# A helical minibinder on the bacterial ATP synthase epsilon chain

The surface covered by the binder is a patch of β-strands and adjoining loops on the epsilon chain of bacterial ATP synthase. The binder, 64 residues long, lies across it with two helices. All structures and binding effects described here are computed estimates that await experimental confirmation.

Target sequence: MNNASFPLNIVTPAKIVKKDITYIRVKDETGFFGILKGHANFLTVLAPSLVYYTDSSGKEIFLAIDEGLLSVREGTVTITSKEVFESDDAEKLAEIIDNTLAKRDKSEMAFREMFEGIERSFMEKTIKLVKGRA

Starting binder: MKLTLLDKFDIAVEIFEFARANGASQETLEKLWDGFMAYIVREYRKARRRRRRNRRRRRYRRRR

The predicted pose of the binder on its target:
Amino acid sequence: MNNASFPLNIVTPAKIVKKDITYIRVKDETGFFGILKGHANFLTVLAPSLVYYTDSSGKEIFLAIDEGLLSVREGTVTITSKEVFESDDAEKLAEIIDNTLAKRDKSEMAFREMFEGIERSFMEKTIKLVKGRA
Amino acid sequence: MKLTLLDKFDIAVEIFEFARANGASQETLEKLWDGFMAYIVREYRKARRRRRRNRRRRRYRRRR
Repeated sequence: MNNASFPLNIVTPAKIVKKDITYIRVKDETGFFGILKGHANFLTVLAPSLVYYTDSSGKEIFLAIDEGLLSVREGTVTITSKEVFESDDAEKLAEIIDNTLAKRDKSEMAFREMFEGIERSFMEKTIKLVKGRA
Repeated sequence: MKLTLLDKFDIAVEIFEFARANGASQETLEKLWDGFMAYIVREYRKARRRRRRNRRRRRYRRRR
């Protein structure tokens, strides 16, 4: 089964997961919406939710997402979150969300100062790193 | 040269991938994530408020 697939990357501090999918349904502050192949570039902040994607075989895989971001760039969807739980059993994931996702700690001030204080040399090094991966 | 919010997100993901590949501890990666997340969300919300304000200004002017 091979219709209109596109890449999904799920990036967390613990792991990186890469899949080919045909559809993903997510939630942000405007509500639930779906992404198909060819969606325009954008970035949004994901709301805490139980959402899903459809893999290349047509199977629905559920994702439990708390705080996260979603981007689309040049046909690739990237989701980032501190923790993402994946299962084909939606009820099991709902229990996990209720019982496990409350333990986050944020250290935003140090990272914010580093990122907002980014000087030309850091930008140049980061750009060279991205460029050199080609 | 002005970075878009999407560019900043992409750079941050590259930073995570680099740190992870070079053996940063899980605690370090989580702290970086928390800070990055807070920063991007704040920038996103600021941009969203500007768009809402601009739409209201256009509607008000059109009624007059």

Each trial makes substitutions in the best design so far and is compared with it.

## The margins of the interface

The first trial changes lysine 8 to arginine in helix 1 and arginine 42 to asparagine in helix 2, where neither has a stable target contact. Predicted affinity stays level. The new side chains also find no partner, and the starting design is retained.

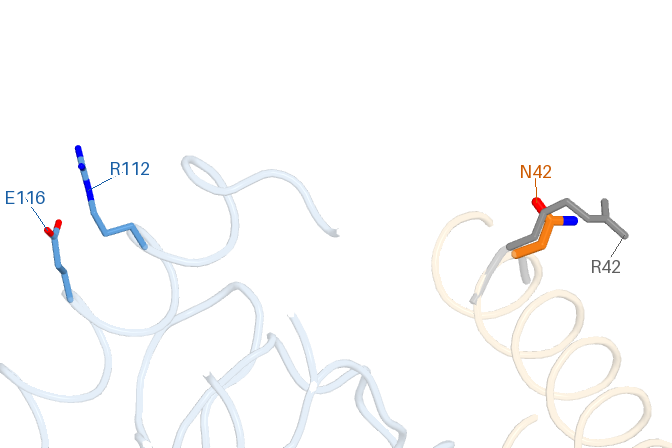
Arginine 42 to asparagine near target Arg112 and Glu116, with the old side chain gray, the new one orange and target residues blue. Here and below, any dashes link polar atoms that lie close in one sampled model; the text counts only contacts that most of the models share.

Glycine 35 to arginine adds a side chain at a helix 2 position without lasting contacts. This has essentially no effect on modelled binding. The pose moves, but the arginine remains unengaged and is not kept.

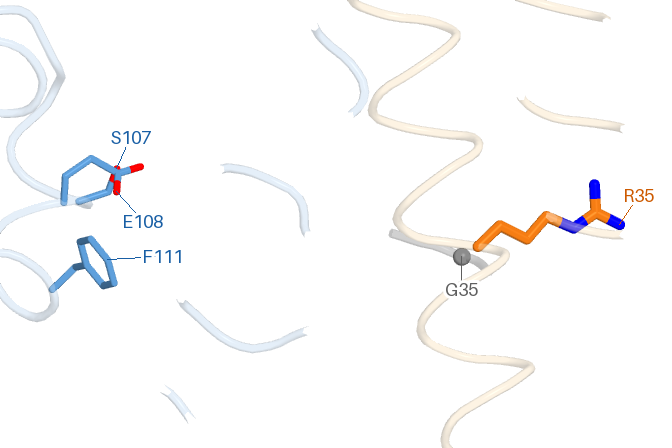
Glycine 35 to arginine, with target Ser107, Glu108 and Phe111.

## The strand surface and target Arg73

Isoleucine 40 to methionine is paired with tyrosine 44 to alanine. In helix 2, Ile40 rests on target Leu43 and Leu69, while Tyr44 covers target Leu43, Thr44 and Val45 and hydrogen-bonds to Thr44. With both included, the binder is expected to underperform the best design so far. Methionine retains only Leu69, and alanine merely grazes Val45. Lost hydrophobic coverage and the missing hydrogen bond are plausible causes.

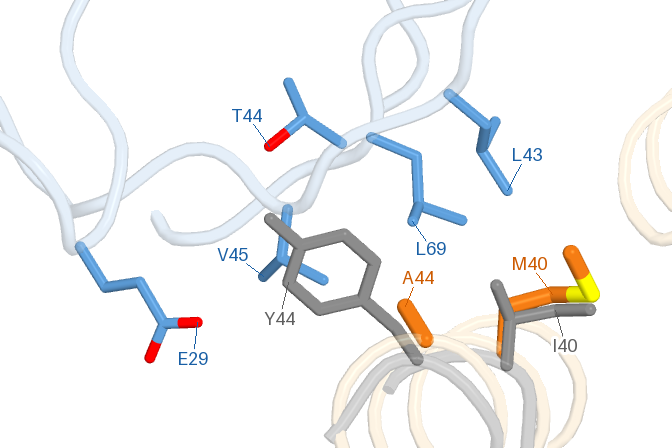
Tyrosine 44 to alanine and isoleucine 40 to methionine, with target Leu43, Thr44, Val45 and Leu69.

Aspartate 7 to asparagine and aspartate 10 to leucine alter the helix 1 residues that form salt bridges with target Arg73. Predicted engagement is impaired. Asparagine still hydrogen-bonds to the arginine and leucine lies against it, but neither offsets its charge, which probably explains the loss.

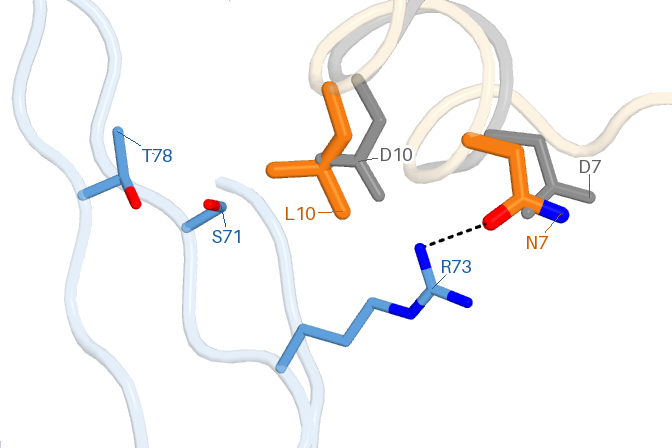
Aspartate 10 to leucine and aspartate 7 to asparagine, with target Ser71, Arg73 and Thr78.

Valine 41 to alanine trims a helix 2 side chain that touches target Val45. Computed affinity holds about level, and valine stays. Alanine hardly reaches Val45, suggesting that the original contact contributes little.

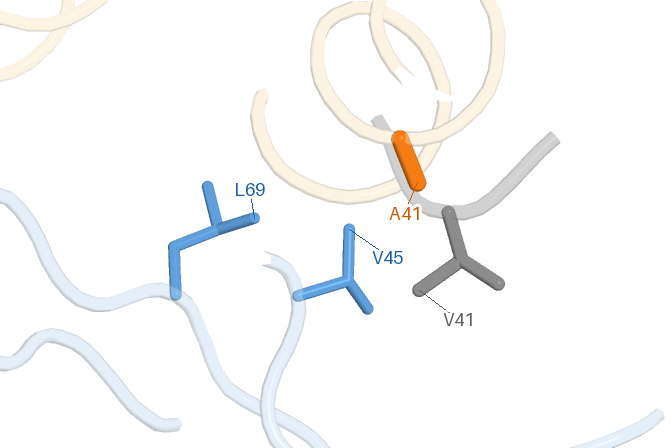
Valine 41 to alanine, with target Val45 and Leu69.

Aspartate 10 to glutamine neutralizes just one partner of target Arg73. Modelled binding is little changed, so it is not adopted. In a shifted pose, glutamine lies against Arg73 without a salt bridge. The charge at position 10 seems dispensable while binder Asp7 remains.

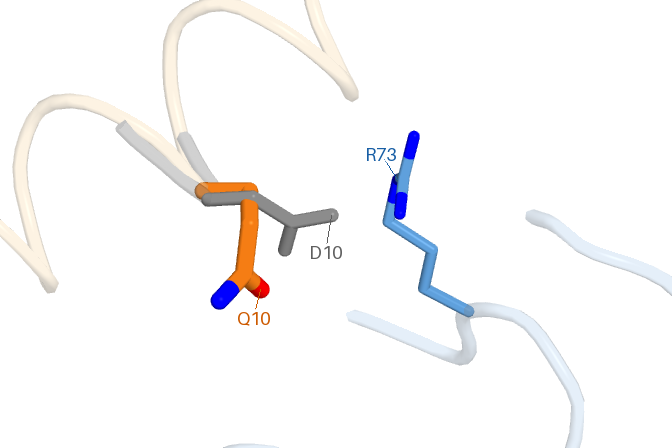
Aspartate 10 to glutamine beside target Arg73.

## Helix 2 and its neighboring loops

Glycine 35 to arginine returns with methionine 37 to glutamine. Gly35 has no partner, whereas Met37 lies over target Glu67, Gly68 and Leu69. This variant is predicted to outbind the best design so far, and both substitutions are carried forward. The pose shifts, Arg35 remains free and Gln37 only brushes the same residues. Since Arg35 alone was neutral, glutamine or the combination is probably responsible, although the contacts do not show why.

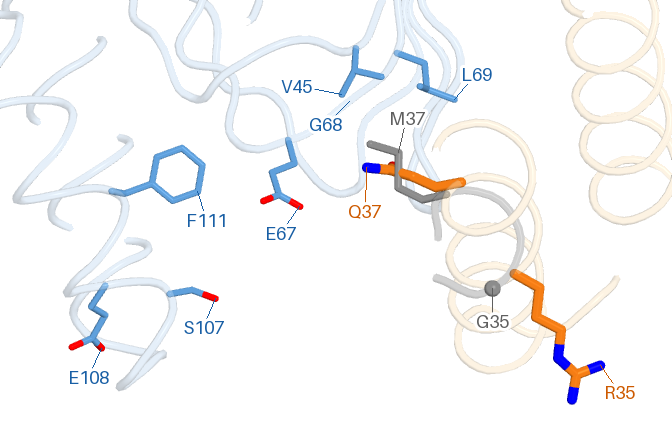
Methionine 37 to glutamine and glycine 35 to arginine, with target Glu67, Gly68, Leu69 and Phe111.

Valine 41 to isoleucine enlarges the residue on target Val45, while tyrosine 60 to arginine alters the non-contacting far end of helix 2. Engagement will likely be impaired, according to the prediction. Ile41 extends to target Glu67 and Leu69, and Arg60 stays free, but the pose moves and binder Leu6 and Ile40 leave target Leu43. That loss may outweigh the gain, though neither substitution can be singled out.

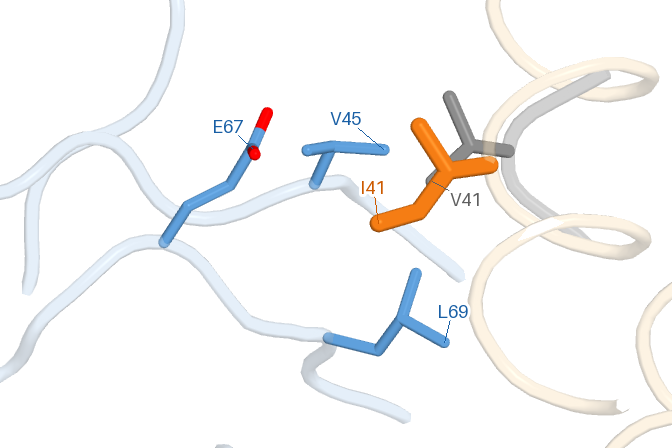
Valine 41 to isoleucine, with target Val45, Glu67 and Leu69.

Glutamine 26 to valine and glutamate 30 to phenylalanine replace helix 2 residues that touch target Pro13, with Gln26 also bonding to its backbone. Predicted affinity falls sharply. Valine loses contact, while phenylalanine meets target Pro13, Lys82 and Phe111 in an altered pose. The added nonpolar contact apparently cannot compensate for the lost hydrogen bond and the displacement.

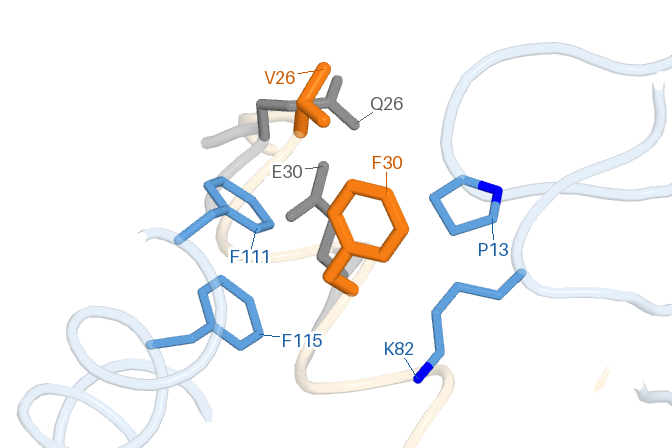
Glutamate 30 to phenylalanine and glutamine 26 to valine near target Pro13, Lys82 and Phe111, with the old binder laid onto the new pose.

## The two ends of the binder

Leucine 6 to tyrosine accompanies aspartate 7 to glutamate in helix 1. Leu6 sits among target Asn41, Leu43, Ser71 and Arg73, and Asp7 pairs with Arg73. Together the substitutions greatly weaken predicted binding. No reliable pose emerges, so crowding by these larger side chains is only a conjecture.

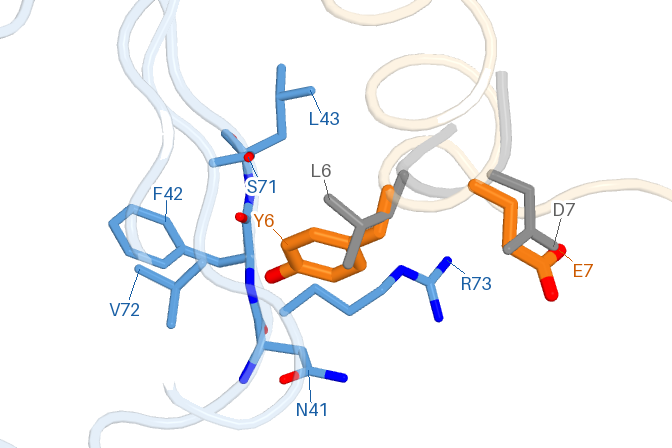
Leucine 6 to tyrosine and aspartate 7 to glutamate near target Asn41, Leu43 and Arg73, with the variant laid onto the earlier pose.

Arginine 63 to proline affects a residue at the end of helix 2 that makes no lasting contact. The variant is expected to track the best design so far closely and is set aside. Proline is likewise unengaged, and its helix-breaking tendency probably matters little so near the terminus.

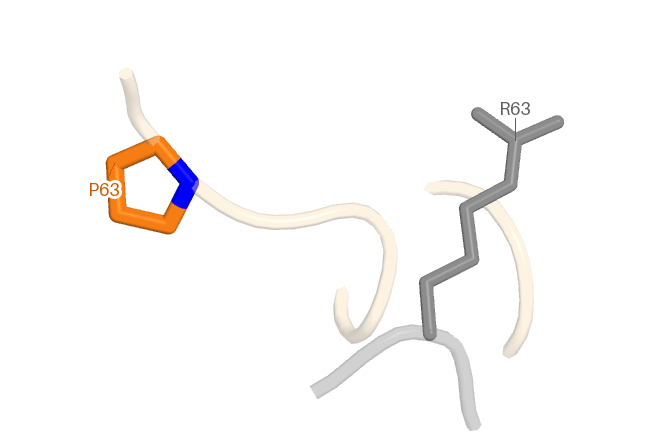
Arginine 63 to proline, with the old binder laid onto the new pose and no target residue close enough to draw.

Leucine 6 to glutamate, in the site beside target Asn41 and Leu43, is combined with tyrosine 44 to leucine, over target Leu43, Thr44 and Val45. Modelled engagement is severely impaired. The pose shifts, and of the old site Glu6 keeps only Arg73, gaining a backbone hydrogen bond. Leu44 preserves the packing but cannot hydrogen-bond to Thr44. A charge in a partly nonpolar site and the missing hydroxyl could each contribute.

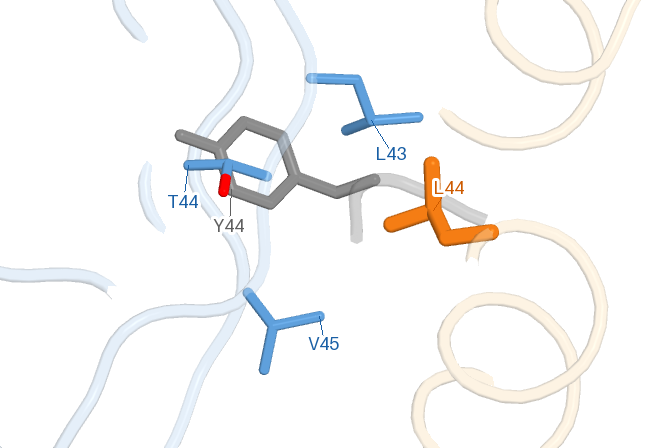
Tyrosine 44 to leucine over target Leu43, Thr44 and Val45, with the old binder laid onto the new pose.

Aspartate 7 to glutamate, now alone, lengthens the side chain paired with target Arg73. Computed affinity drops steeply. The pose changes and glutamate scarcely reaches the arginine, so this salt bridge appears to depend on length as well as charge. This substitution could itself account for the earlier result alongside Tyr6.

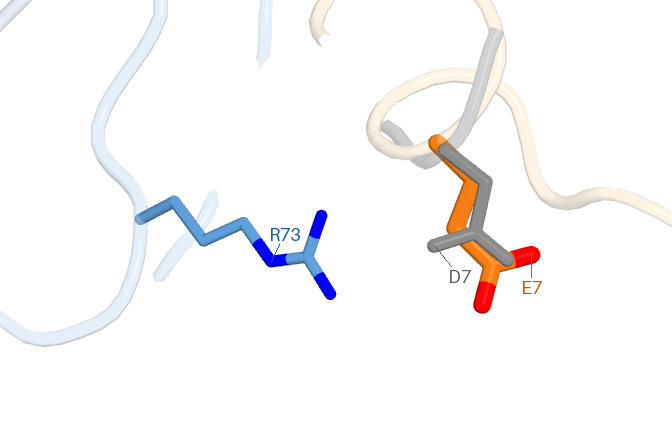
Aspartate 7 to glutamate beside target Arg73, with the old binder laid onto the new pose.

## The Pro13 loop and the adjoining strands

Arginine 20 to phenylalanine is tested with tyrosine 44 to threonine. From helix 1, Arg20 bonds to the backbone of target Thr12 and Pro13 and lies on Lys15 and Ile16, while Tyr44 covers and bonds to target Thr44. The pair weakens predicted binding. In a shifted pose, Phe20 rests on target Ala14, Lys15 and Ile16 without hydrogen bonds, and the new threonine only skims target Leu43. Either loss of polar anchoring may matter.

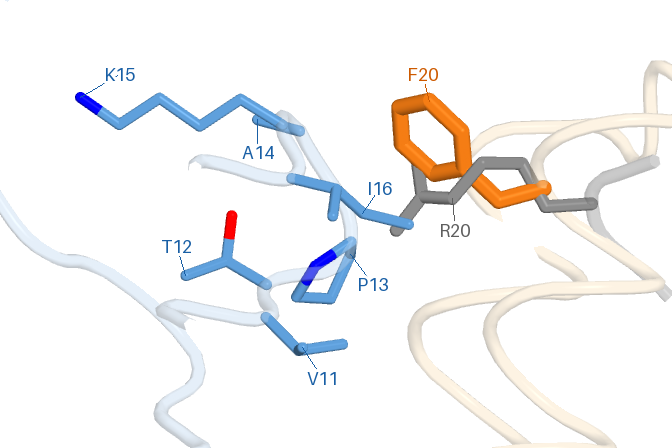
Arginine 20 to phenylalanine beside target residues Val11 to Ile16.

Leucine 6 to isoleucine and glutamine 37 to leucine revisit the site around target Leu43 and Ser71 and the light contact with target Glu67, Gly68 and Leu69. This binder is expected to fall far short of the best design so far. The pose moves, and Ile6 trades Leu43 and Ser71 for target Phe42, while Leu37 presses on its former neighbors and target Phe111. Branching at position 6 or lost polarity at 37 may be responsible.

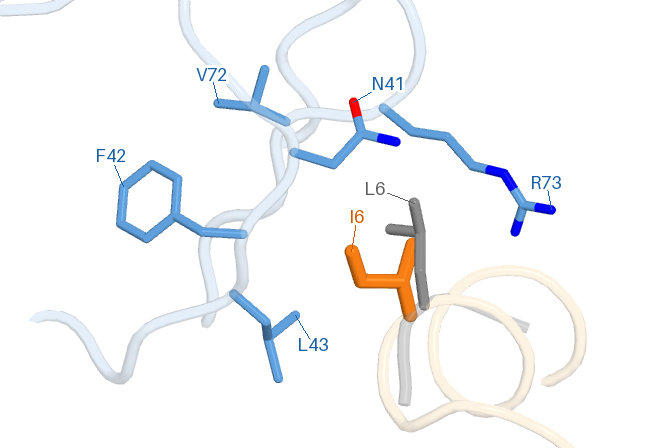
Leucine 6 to isoleucine among target Asn41, Phe42, Leu43 and Arg73, with the old binder laid onto the new pose.

Tryptophan 33 to phenylalanine shrinks a helix 2 ring that lies against target Pro13, Thr80, Ser81 and Lys82 and bonds to the Ser81 backbone. Predicted engagement is enhanced, and the substitution is kept. Phenylalanine retains the packing without that bond, while binder Gln37 now rests on target Leu69 and hydrogen-bonds to Thr80. The smaller ring probably gives the glutamine room to settle.

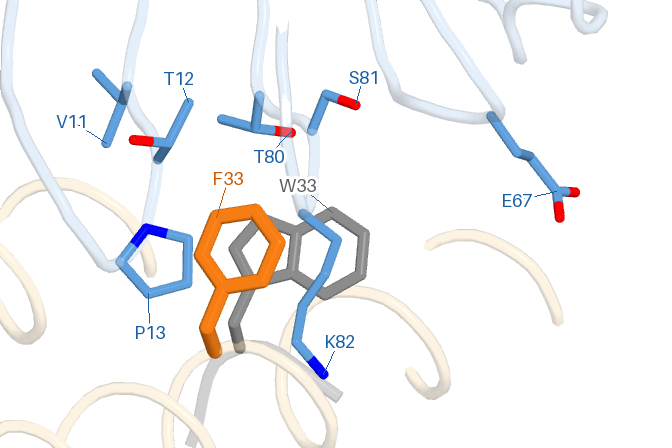
Tryptophan 33 to phenylalanine, with target Pro13, Thr80, Ser81 and Lys82.

Lysine 31 to glutamate, at a non-contacting helix 2 position, accompanies valine 41 to isoleucine, where valine now touches target Leu69. Computed affinity rises, and both are carried forward. Glu31 has no partner, whereas Ile41 spans target Val45, Glu67 and Leu69. Fuller packing may help, but isoleucine also appeared in an unfavorable pair, so any benefit seems to depend on context, and Glu31 may contribute.

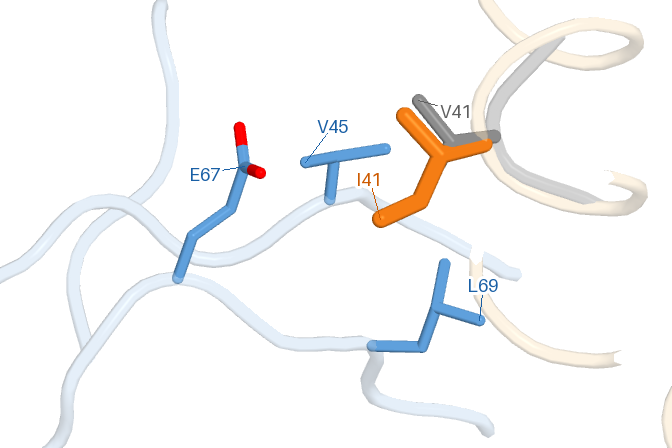
Valine 41 to isoleucine, with target Val45, Glu67 and Leu69.

Valine 13 to leucine extends a helix 1 side chain that grazes target Thr80. It has no appreciable effect on predicted binding and is not kept. Leucine reaches target Val11, but binder Phe16 leaves target Pro13, perhaps cancelling the gain.

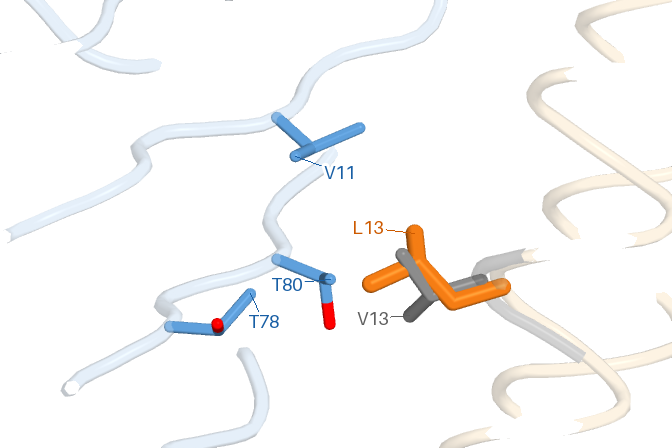
Valine 13 to leucine, with target Val11, Thr78 and Thr80.

## What the target favors

The best design overall carries lysine 31 to glutamate, tryptophan 33 to phenylalanine, glycine 35 to arginine, methionine 37 to glutamine and valine 41 to isoleucine. It is predicted to bind far better than the starting design, with a confidently modelled interface.

Final binder: MKLTLLDKFDIAVEIFEFARANGASQETLEELFDRFQAYIIREYRKARRRRRRNRRRRRYRRRR

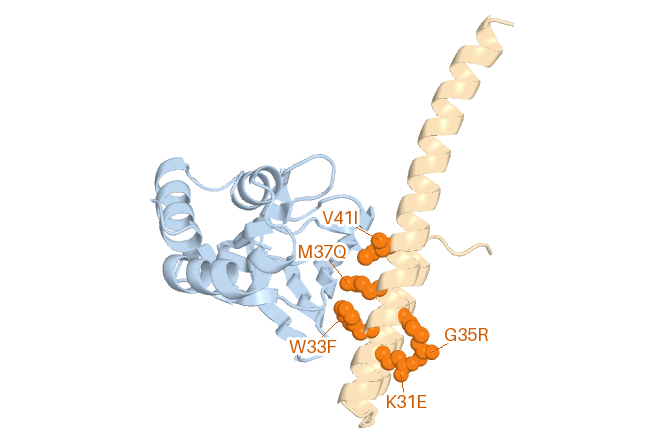
The final complex, with the target pale blue, the binder pale orange and side chains that differ from the start as orange spheres.

The predictions favor a hydrophobic center with precisely placed polar contacts. Binder Leu5, Phe9 and Ile40, along with Ile41 in this context, cover the patch formed by target Leu43, Val45 and Leu69. Position 33 prefers phenylalanine to tryptophan between target Pro13 and Lys82, beside a glutamine at 37 that can bond to target Thr80. Target Arg73 is best met by a short aspartate at 7, whereas position 10 tolerates glutamine. Binder Asp34, Arg45 and Arg48 pair with target Lys82, Glu67 and Glu29, respectively, though these bridges were not tested.

The predictions also support keeping binder Leu6, Tyr44 for its reach and hydroxyl, and Arg20 and Gln26 as hydrogen-bond donors to the target's Pro13 loop, although each was replaced only alongside another substitution. They argue against lengthening Asp7, neutralizing both aspartates at target Arg73, and trading hydrogen-bonding side chains at the rim for purely nonpolar ones.